The target is a bacterial plasmid stabilization protein.

Target sequence: MYELRYLEQAKTDLLRIKRYIAKESGSNDVALQYTKKLRQQCQKLAELPGTMGRARPELMEGVRSFPHGNYVILFRYIDSVLEIISIIEGHRDIEELFRQ

Starting binder sequence: SNALNGKNGSKAELDKELKKFEKKLEKIVKAGSDNGLLEALDAHNALVDKIDPPGKPSDDVAKAARKGFRIFIKYLRKLKKAKEAKAAQ

Co-folded model of the target and the binder:
């Protein structure tokens, strides 16, 4: 439905996550498979009609969030494009920001 | 119906799932195989999604997601360490 595009920050985040899992596992294959699931979730957000996730206007108008395990995908719908803005860890500091 | 009221016992469900998840990862690492770690994570995430569908996680589900990821990383490290010990022999 929507064209999927990753902003530069999201590309950097995916590489960082991949490197982290590769380091912790000692396996590039494990890291590749793990980040493949994140990319598949991003693809689902672009394929489904309507809007997915939770609106996050406190971050920026039009921004939405969708959790995937310990990570949160931040994205927005613009025209016929779904833009992946960033992929952040769902740790305590992020939860406190969400409370504001 | 109220989508969020499925929390009747959802904390207990999440705790039970986390225990099953860790037992599964422990068994995989003891067997010295990494082929099941990602399968176990996929199954765990799918069950968590059924208990609390994405888009409106409760505090209990958010804690469970963090703990599940921490457990996953813990067992990735254990498997890596076991492989390094074998390579050093």
């Amino acid at each position: 439905m929507y064209e999927l595009r990753y902003l530069e920050q999201a590309k950097t985040d995916l590489l960082r996550i991949k490197r982290y899992i590769a380091k912790e596992s000692g396996s590039n294959d494990v890291a590749l498979q793990y980040t493949k699931k994140l990319r598949q979730q991003c693809q689902k957000l672009a394929e489904l009609p309507g809007t997915m996730g939770r609106a996050r206007p406190e971050l920026m108008e039009g921004v939405r969030s969708f959790p995937h395990g310990n990570y949160v995908i931040l994205f927005r719908y613009i025209d016929s494009v779904l833009e992946i803005i960033s992929i952040i860890e769902g740790h305590r500091d992020i939860e406190e920001l969400f409370r504001q | 119906s109220n989508a969020l009221n499925g929390k009747n016992g959802s904390k207990a469900e999440l705790d039970k799932e986390l225990k099953k998840f860790e037992k599964k990862l422990e068994k995989i690492v003891k067997a010295g195989s990494d082929n099941g770690l990602l399968e176990a994570l996929d199954a765990h995430n799918a069950l968590v999604d059924k208990i609390d569908p994405p888009g409106k996680p409760s505090d209990d589900v958010a804690k469970a997601a963090r703990k599940g990821f921490r457990i996953f990383i813990k067992y990735l490290r254990k498997l890596k360490k076991a492989k390094e010990a074998k390579a050093a022999q």

All structures and binding effects here are computed rather than measured, and may be mistaken.

The first variant carries Asp42→Trp/Arg66→Leu. The binder's Asp42 forms a salt bridge with target Lys37, while Arg66 only grazes target Asn70 and His91. All told, the variant is predicted to bind about as well as the starting design. Trp42 finds no lasting partner, Leu66 rests on Asn70, and the binder shifts so that its Asn45 meets Lys37. New contacts may offset the lost salt bridge. Neither mutation is kept.

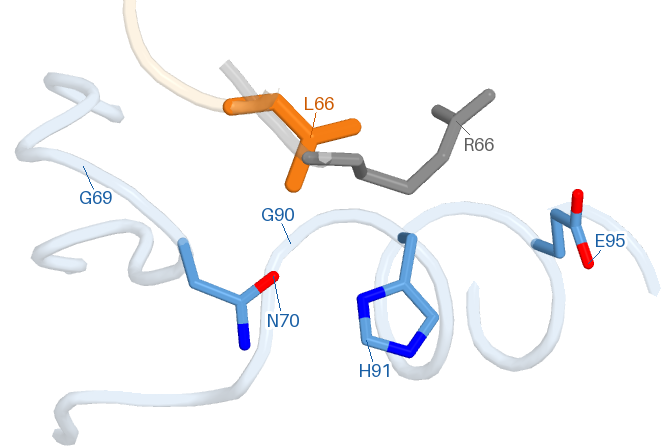
Arg66→Leu near target Asn70 and His91, with the old side chain gray, the new one orange and target residues blue. Each close-up shows one of several predicted models, with close polar atoms joined by dashes; the description keeps to bonds found in a majority of the models.

Arg66→Tyr/Phe69→Ile changes the same arginine along with a phenylalanine nestled among target Tyr20, Ile21, Tyr34, Asn70 and Tyr71. Applied to the starting binder, the pair yields far looser predicted binding, with no reliable placement on the target. Isoleucine probably cannot fill this aromatic pocket as a ring does, though Tyr66 may contribute.

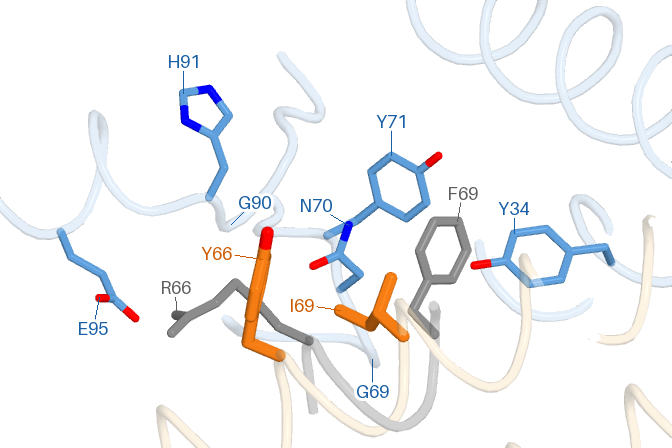
Arg66→Tyr/Phe69→Ile, overlaid on the earlier pose, near target Tyr34, Asn70, Tyr71 and His91.

Leu38→Lys replaces a leucine in the binder's second helix that touches target Val30, Gln33 and Tyr34. Introduced into the starting design, it produces a predicted gain in binding, and this becomes the best design so far. Lys38 touches only Gln33, and the pose shifts: binder Leu41 also reaches Gln33, while Asn45 and Asp49 take over from Asp42 at target Lys37, with Asp49 supplying the salt bridge. The benefit may come from this reseating of the helix.

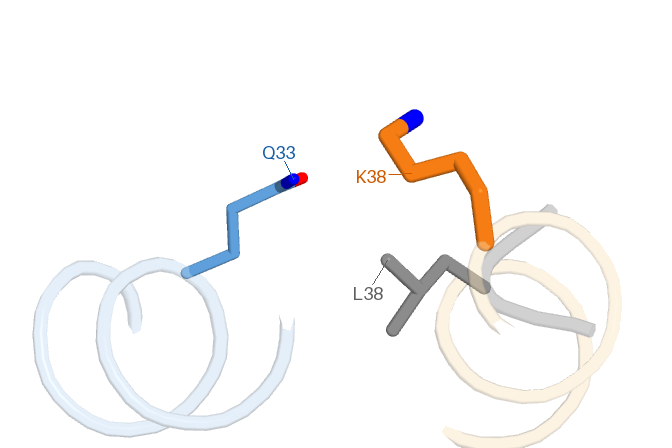
Leu38→Lys beside target Gln33, with the old binder overlaid on the new pose.

Ala65→Glu/Arg77→Asp alters the binder's third helix, where Ala65 lies against target Gly69 and Arg77 pairs with target Glu24. Relative to the best design so far, it makes a much poorer binder in the prediction. No dependable pose emerges. Asp77 would likely repel Glu24, and Glu65 may be too large for its site, so either could be responsible.

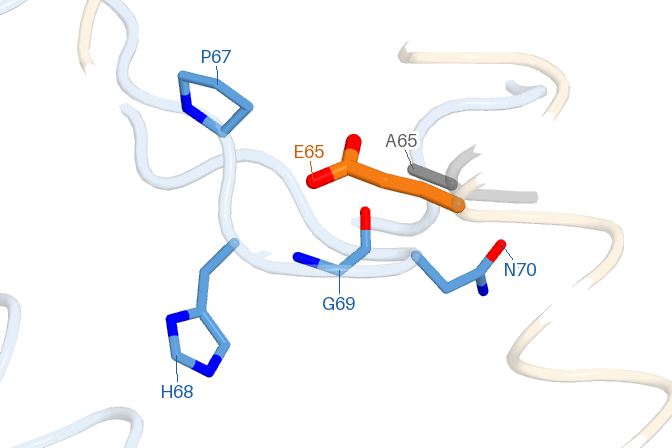
Ala65→Glu, overlaid on the earlier pose, near target Pro67, His68, Gly69 and Asn70.

In Val48→Tyr/Pro57→Tyr, the outgoing valine touches target Gly69 and the proline, in a binder loop, touches target Pro67. Overall, modelled binding is about the same, and the variant is set aside. Tyr48 hydrogen-bonds to target His68 and the Pro67 backbone, while Tyr57 spreads over target Gly53, Arg54 and Pro67. These additions may only repay the cost of burying polar groups.

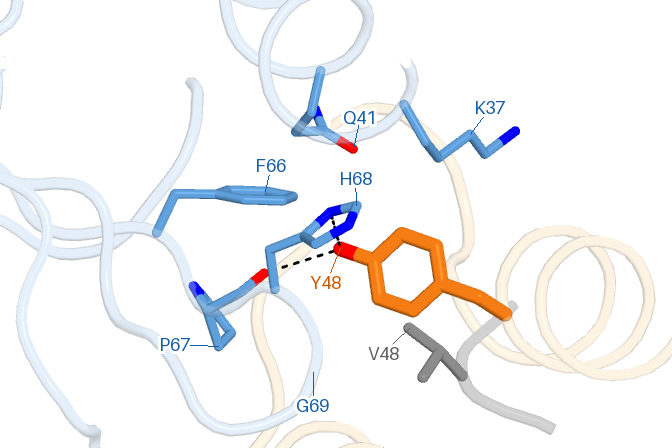
Val48→Tyr near target Pro67, His68 and Gly69.

Ala65→Leu enlarges the binder side chain facing target Gly69. Applied alone, it yields a binder predicted to hold more loosely. Leucine reaches no additional partner, which suggests that this close approach to the target backbone has little room for bulk.

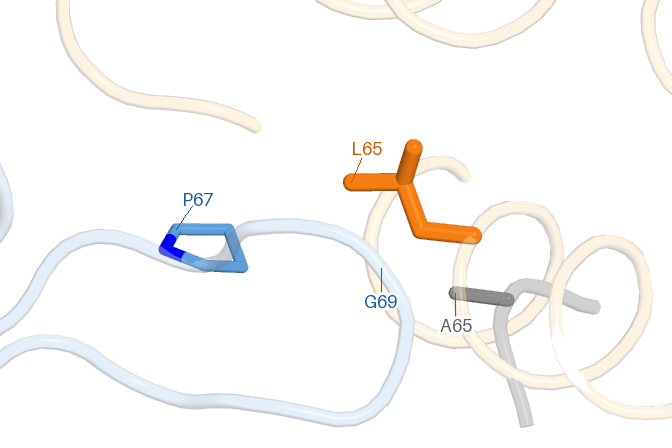
Ala65→Leu beside target Pro67 and Gly69.

Lys38→Gln removes the charge from the binder residue resting on target Gln33. In the best design so far, it produces a large loss in computed binding. Gln38 retains that contact and hydrogen-bonds to the backbone of target Tyr34, but target Lys37 leaves binder Asn45 and Asp49 and returns to Asp42. That reversal may matter, although the contacts do not explain the size of the loss.

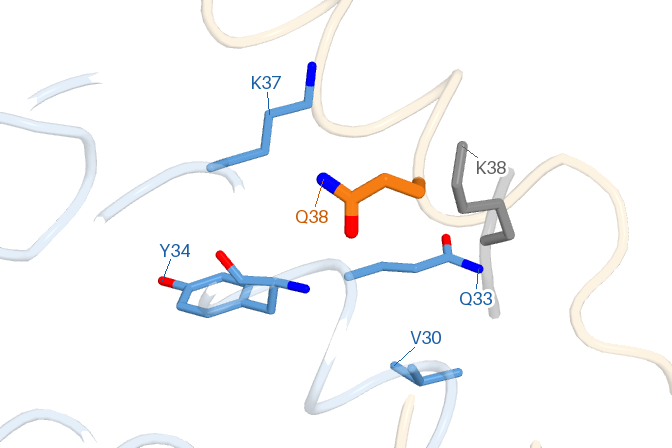
Lys38→Gln near target Gln33, Tyr34 and Lys37, with the old binder overlaid on the new pose.

Lys38→Phe puts an aromatic ring in place of the same lysine next to target Gln33. Compared with the best design so far, this makes a poorer predicted binder. The ring touches target Val30, Gln33, Tyr34 and Lys37, yet the pose moves and binder Asn45 and Asp49 again lose Lys37. How the whole helix sits appears to matter more than how much this one residue touches.

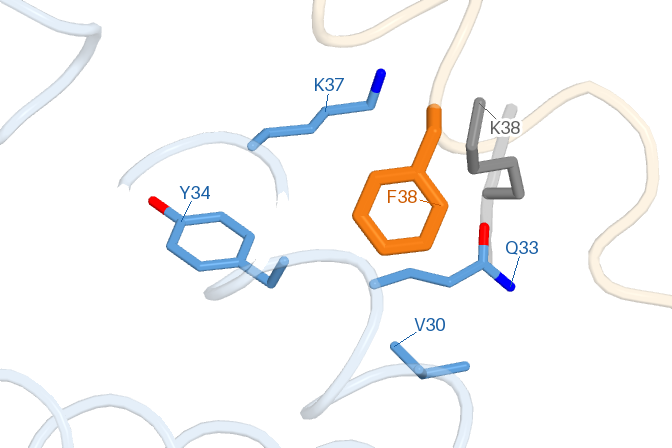
Lys38→Phe among target Val30, Gln33, Tyr34 and Lys37, with the old binder overlaid on the new pose.

Phe69→His/Leu76→Gln changes the binder's ring in the tyrosine-lined pocket and a leucine lying on target Ser25. All told, the variant is expected to bind much more weakly. Its position on the target is uncertain. Both mutations make hydrophobic contacts polar, and histidine may suit the pocket poorly, but their effects cannot be separated.

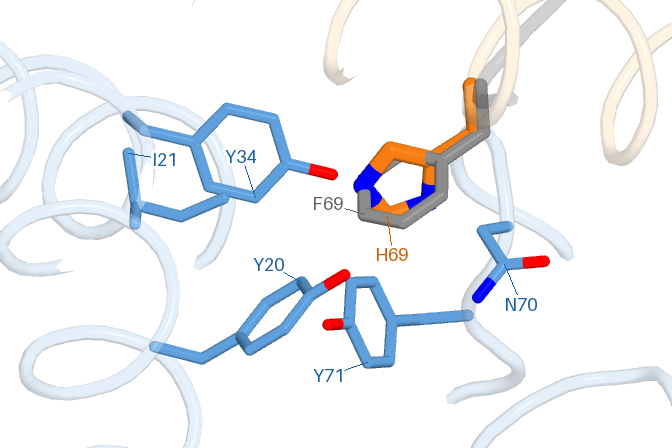
Phe69→His, overlaid on the earlier pose, among target Tyr20, Ile21, Tyr34, Asn70 and Tyr71.

Leu41→Ser/Asp49→Lys replaces a leucine against target Gln33 and Tyr34 and the aspartate paired with target Lys37. Applied together, the mutations yield a far looser binder in the model, with no convincing complex. Serine probably gives up hydrophobic packing, while lysine would set one positive charge against another.

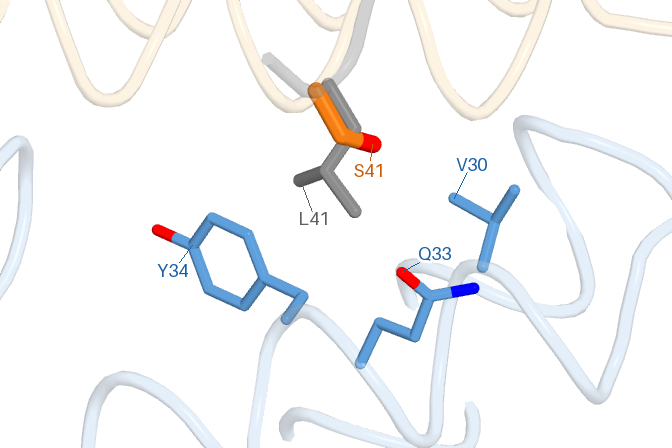
Leu41→Ser, overlaid on the earlier pose, near target Val30, Gln33 and Tyr34.

Arg66→Glu reverses the charge of a binder residue that now leans on target His91. Introduced into the best design so far, it produces a steep predicted loss in binding. The pose is left unresolved. Since leucine is tolerated here in the first variant, the new negative charge is a likelier cause than the missing arginine.

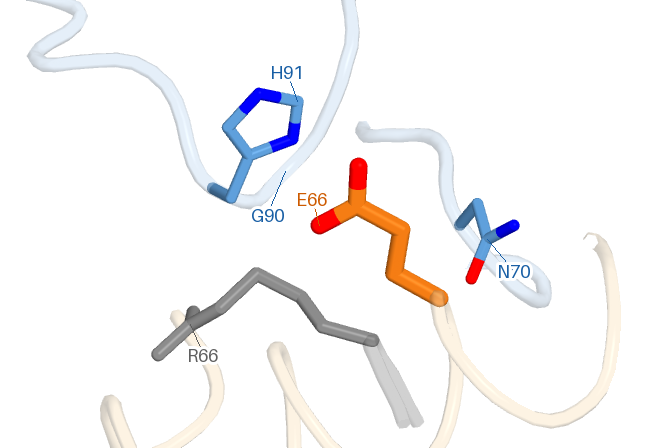
Arg66→Glu near target Asn70, Gly90 and His91.

Lys38→Asn/Asn45→Val changes the binder residues touching target Gln33 and Lys37, respectively. Relative to the best design so far, the pair is predicted to make a far poorer binder. There is no trustworthy pose to inspect, but either mutation could unsettle the helix arrangement that came with Lys38.

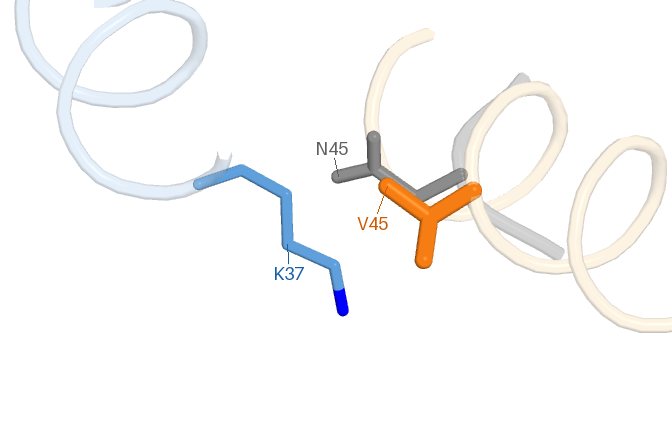
Asn45→Val, overlaid on the earlier pose, beside target Lys37.

In Leu37→Thr/Pro57→Glu, the binder's outgoing leucine contacts target Ser25 and its proline contacts target Pro67. On balance, the variant is predicted to bind more strongly, and both mutations join Lys38 in the best design so far. Binder Thr37 and Leu41 now meet target Val30, while Glu57 forms a salt bridge with target Arg54. The packing, the charge pair or both could account for the gain.

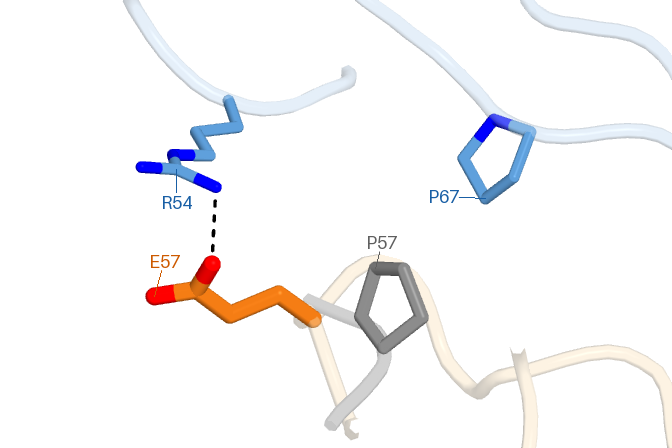
Pro57→Glu near target Arg54 and Pro67.

Lys38→Leu/Glu57→Pro restores two starting residues, replacing the lysine on target Gln33 and the glutamate paired with target Arg54. Applied to this binder, it yields looser predicted binding. Leu38 only brushes target Val30 and Gln33, while Pro57 touches target Pro67 and makes a backbone hydrogen bond to Arg54. The result fits the earlier preference for Lys38, though the lost salt bridge may also count.

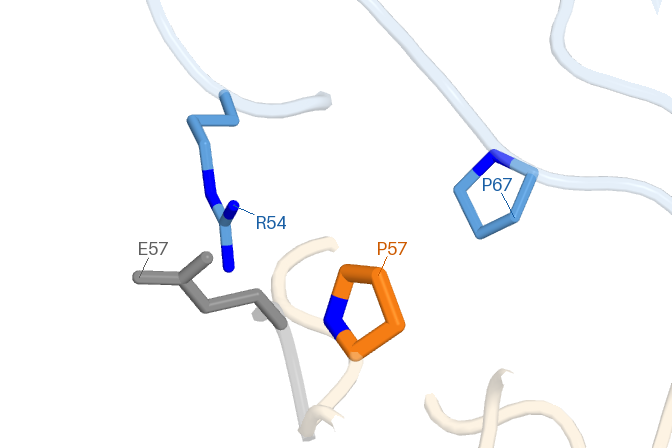
Glu57→Pro near target Arg54 and Pro67.

Asp49→Tyr/Leu76→Gln replaces an aspartate now only in marginal contact with target Lys37 and the leucine on target Ser25. Introduced into the best design so far, it produces a large drop in modelled binding. Tyr49 has no stable partner, Gln76 moves to target Val30, and the shifted binder loses contacts made by its Lys38, Leu41 and Ala65, despite gaining others. One or both replaced residues probably help hold the helices in position.

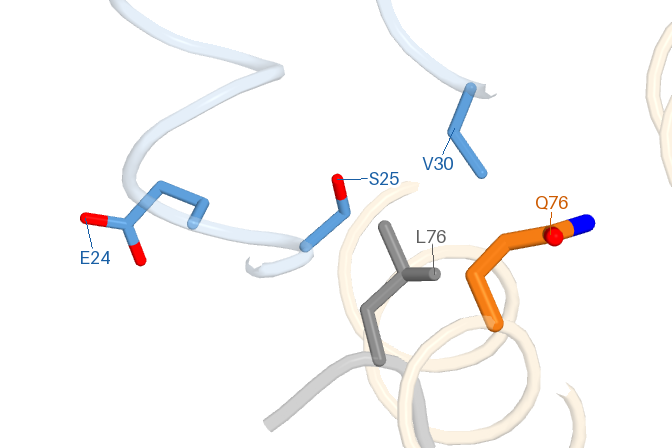
Leu76→Gln near target Glu24, Ser25 and Val30.

Asp52→Thr/Glu57→Pro changes the binder loop, where Asp52 scarcely reaches target Pro67 and Glu57 pairs with target Arg54. Relative to the best design so far, it makes a better predicted binder, and both mutations are kept. Thr52 and Pro57 both lie against target Phe66, Pro57 and Ala62 touch Pro67, and binder Gly55 forms a backbone hydrogen bond with target Gly53. A closer-fitting loop may outweigh both the loss of Glu57's salt bridge and the approach of binder Lys56 to the like-charged target Arg64. Neither mutation can be credited alone.

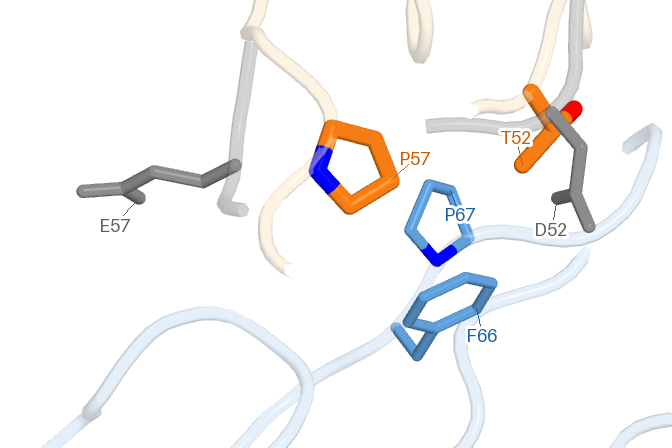
Asp52→Thr/Glu57→Pro beside target Phe66 and Pro67, with the old binder overlaid on the new pose.

This variant is the best overall. It differs from the start by Leu37→Thr/Leu38→Lys/Asp52→Thr and is predicted to bind far better, with a confidently modelled interface.

Final binder sequence: SNALNGKNGSKAELDKELKKFEKKLEKIVKAGSDNGTKEALDAHNALVDKITPPGKPSDDVAKAARKGFRIFIKYLRKLKKAKEAKAAQ

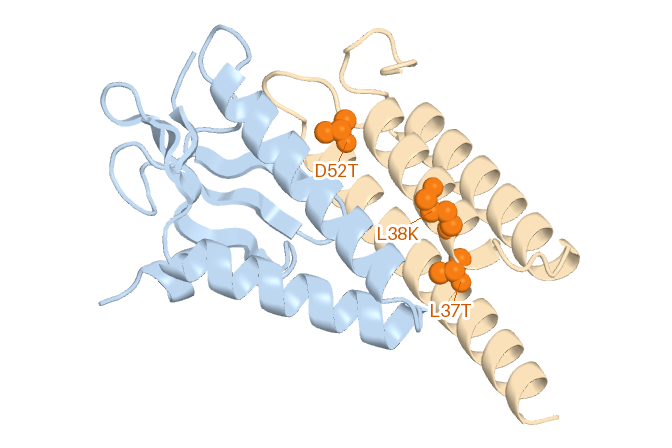
The final complex, with the target pale blue, the binder pale orange and side chains that differ from the start as orange spheres.

Against this target, the predictions favor a hydrophobic center: binder Phe69 in the pocket around target Tyr20, Ile21, Tyr34 and Tyr71, binder Leu41 and Phe72 on Tyr34, and binder Leu76 on target Ser25. Complementary charges surround it, with binder Asp49, Asp59 and Arg77 meeting target Lys37, Arg54 and Glu24, respectively. These preferences rest on modelled contacts and paired mutations, as do those for binder Thr37 on target Val30, binder Asn45 on target Lys37, and the uncharged Thr52 and Pro57 of the binder loop on target Phe66.

Single mutations give the clearest guidance, favoring lysine at binder position 38, a small residue at 65 and arginine over glutamate at 66. The predictions also argue against shrinking the central hydrophobic residues or making them polar, reversing the paired charges, and adding bulk merely to touch more of the target.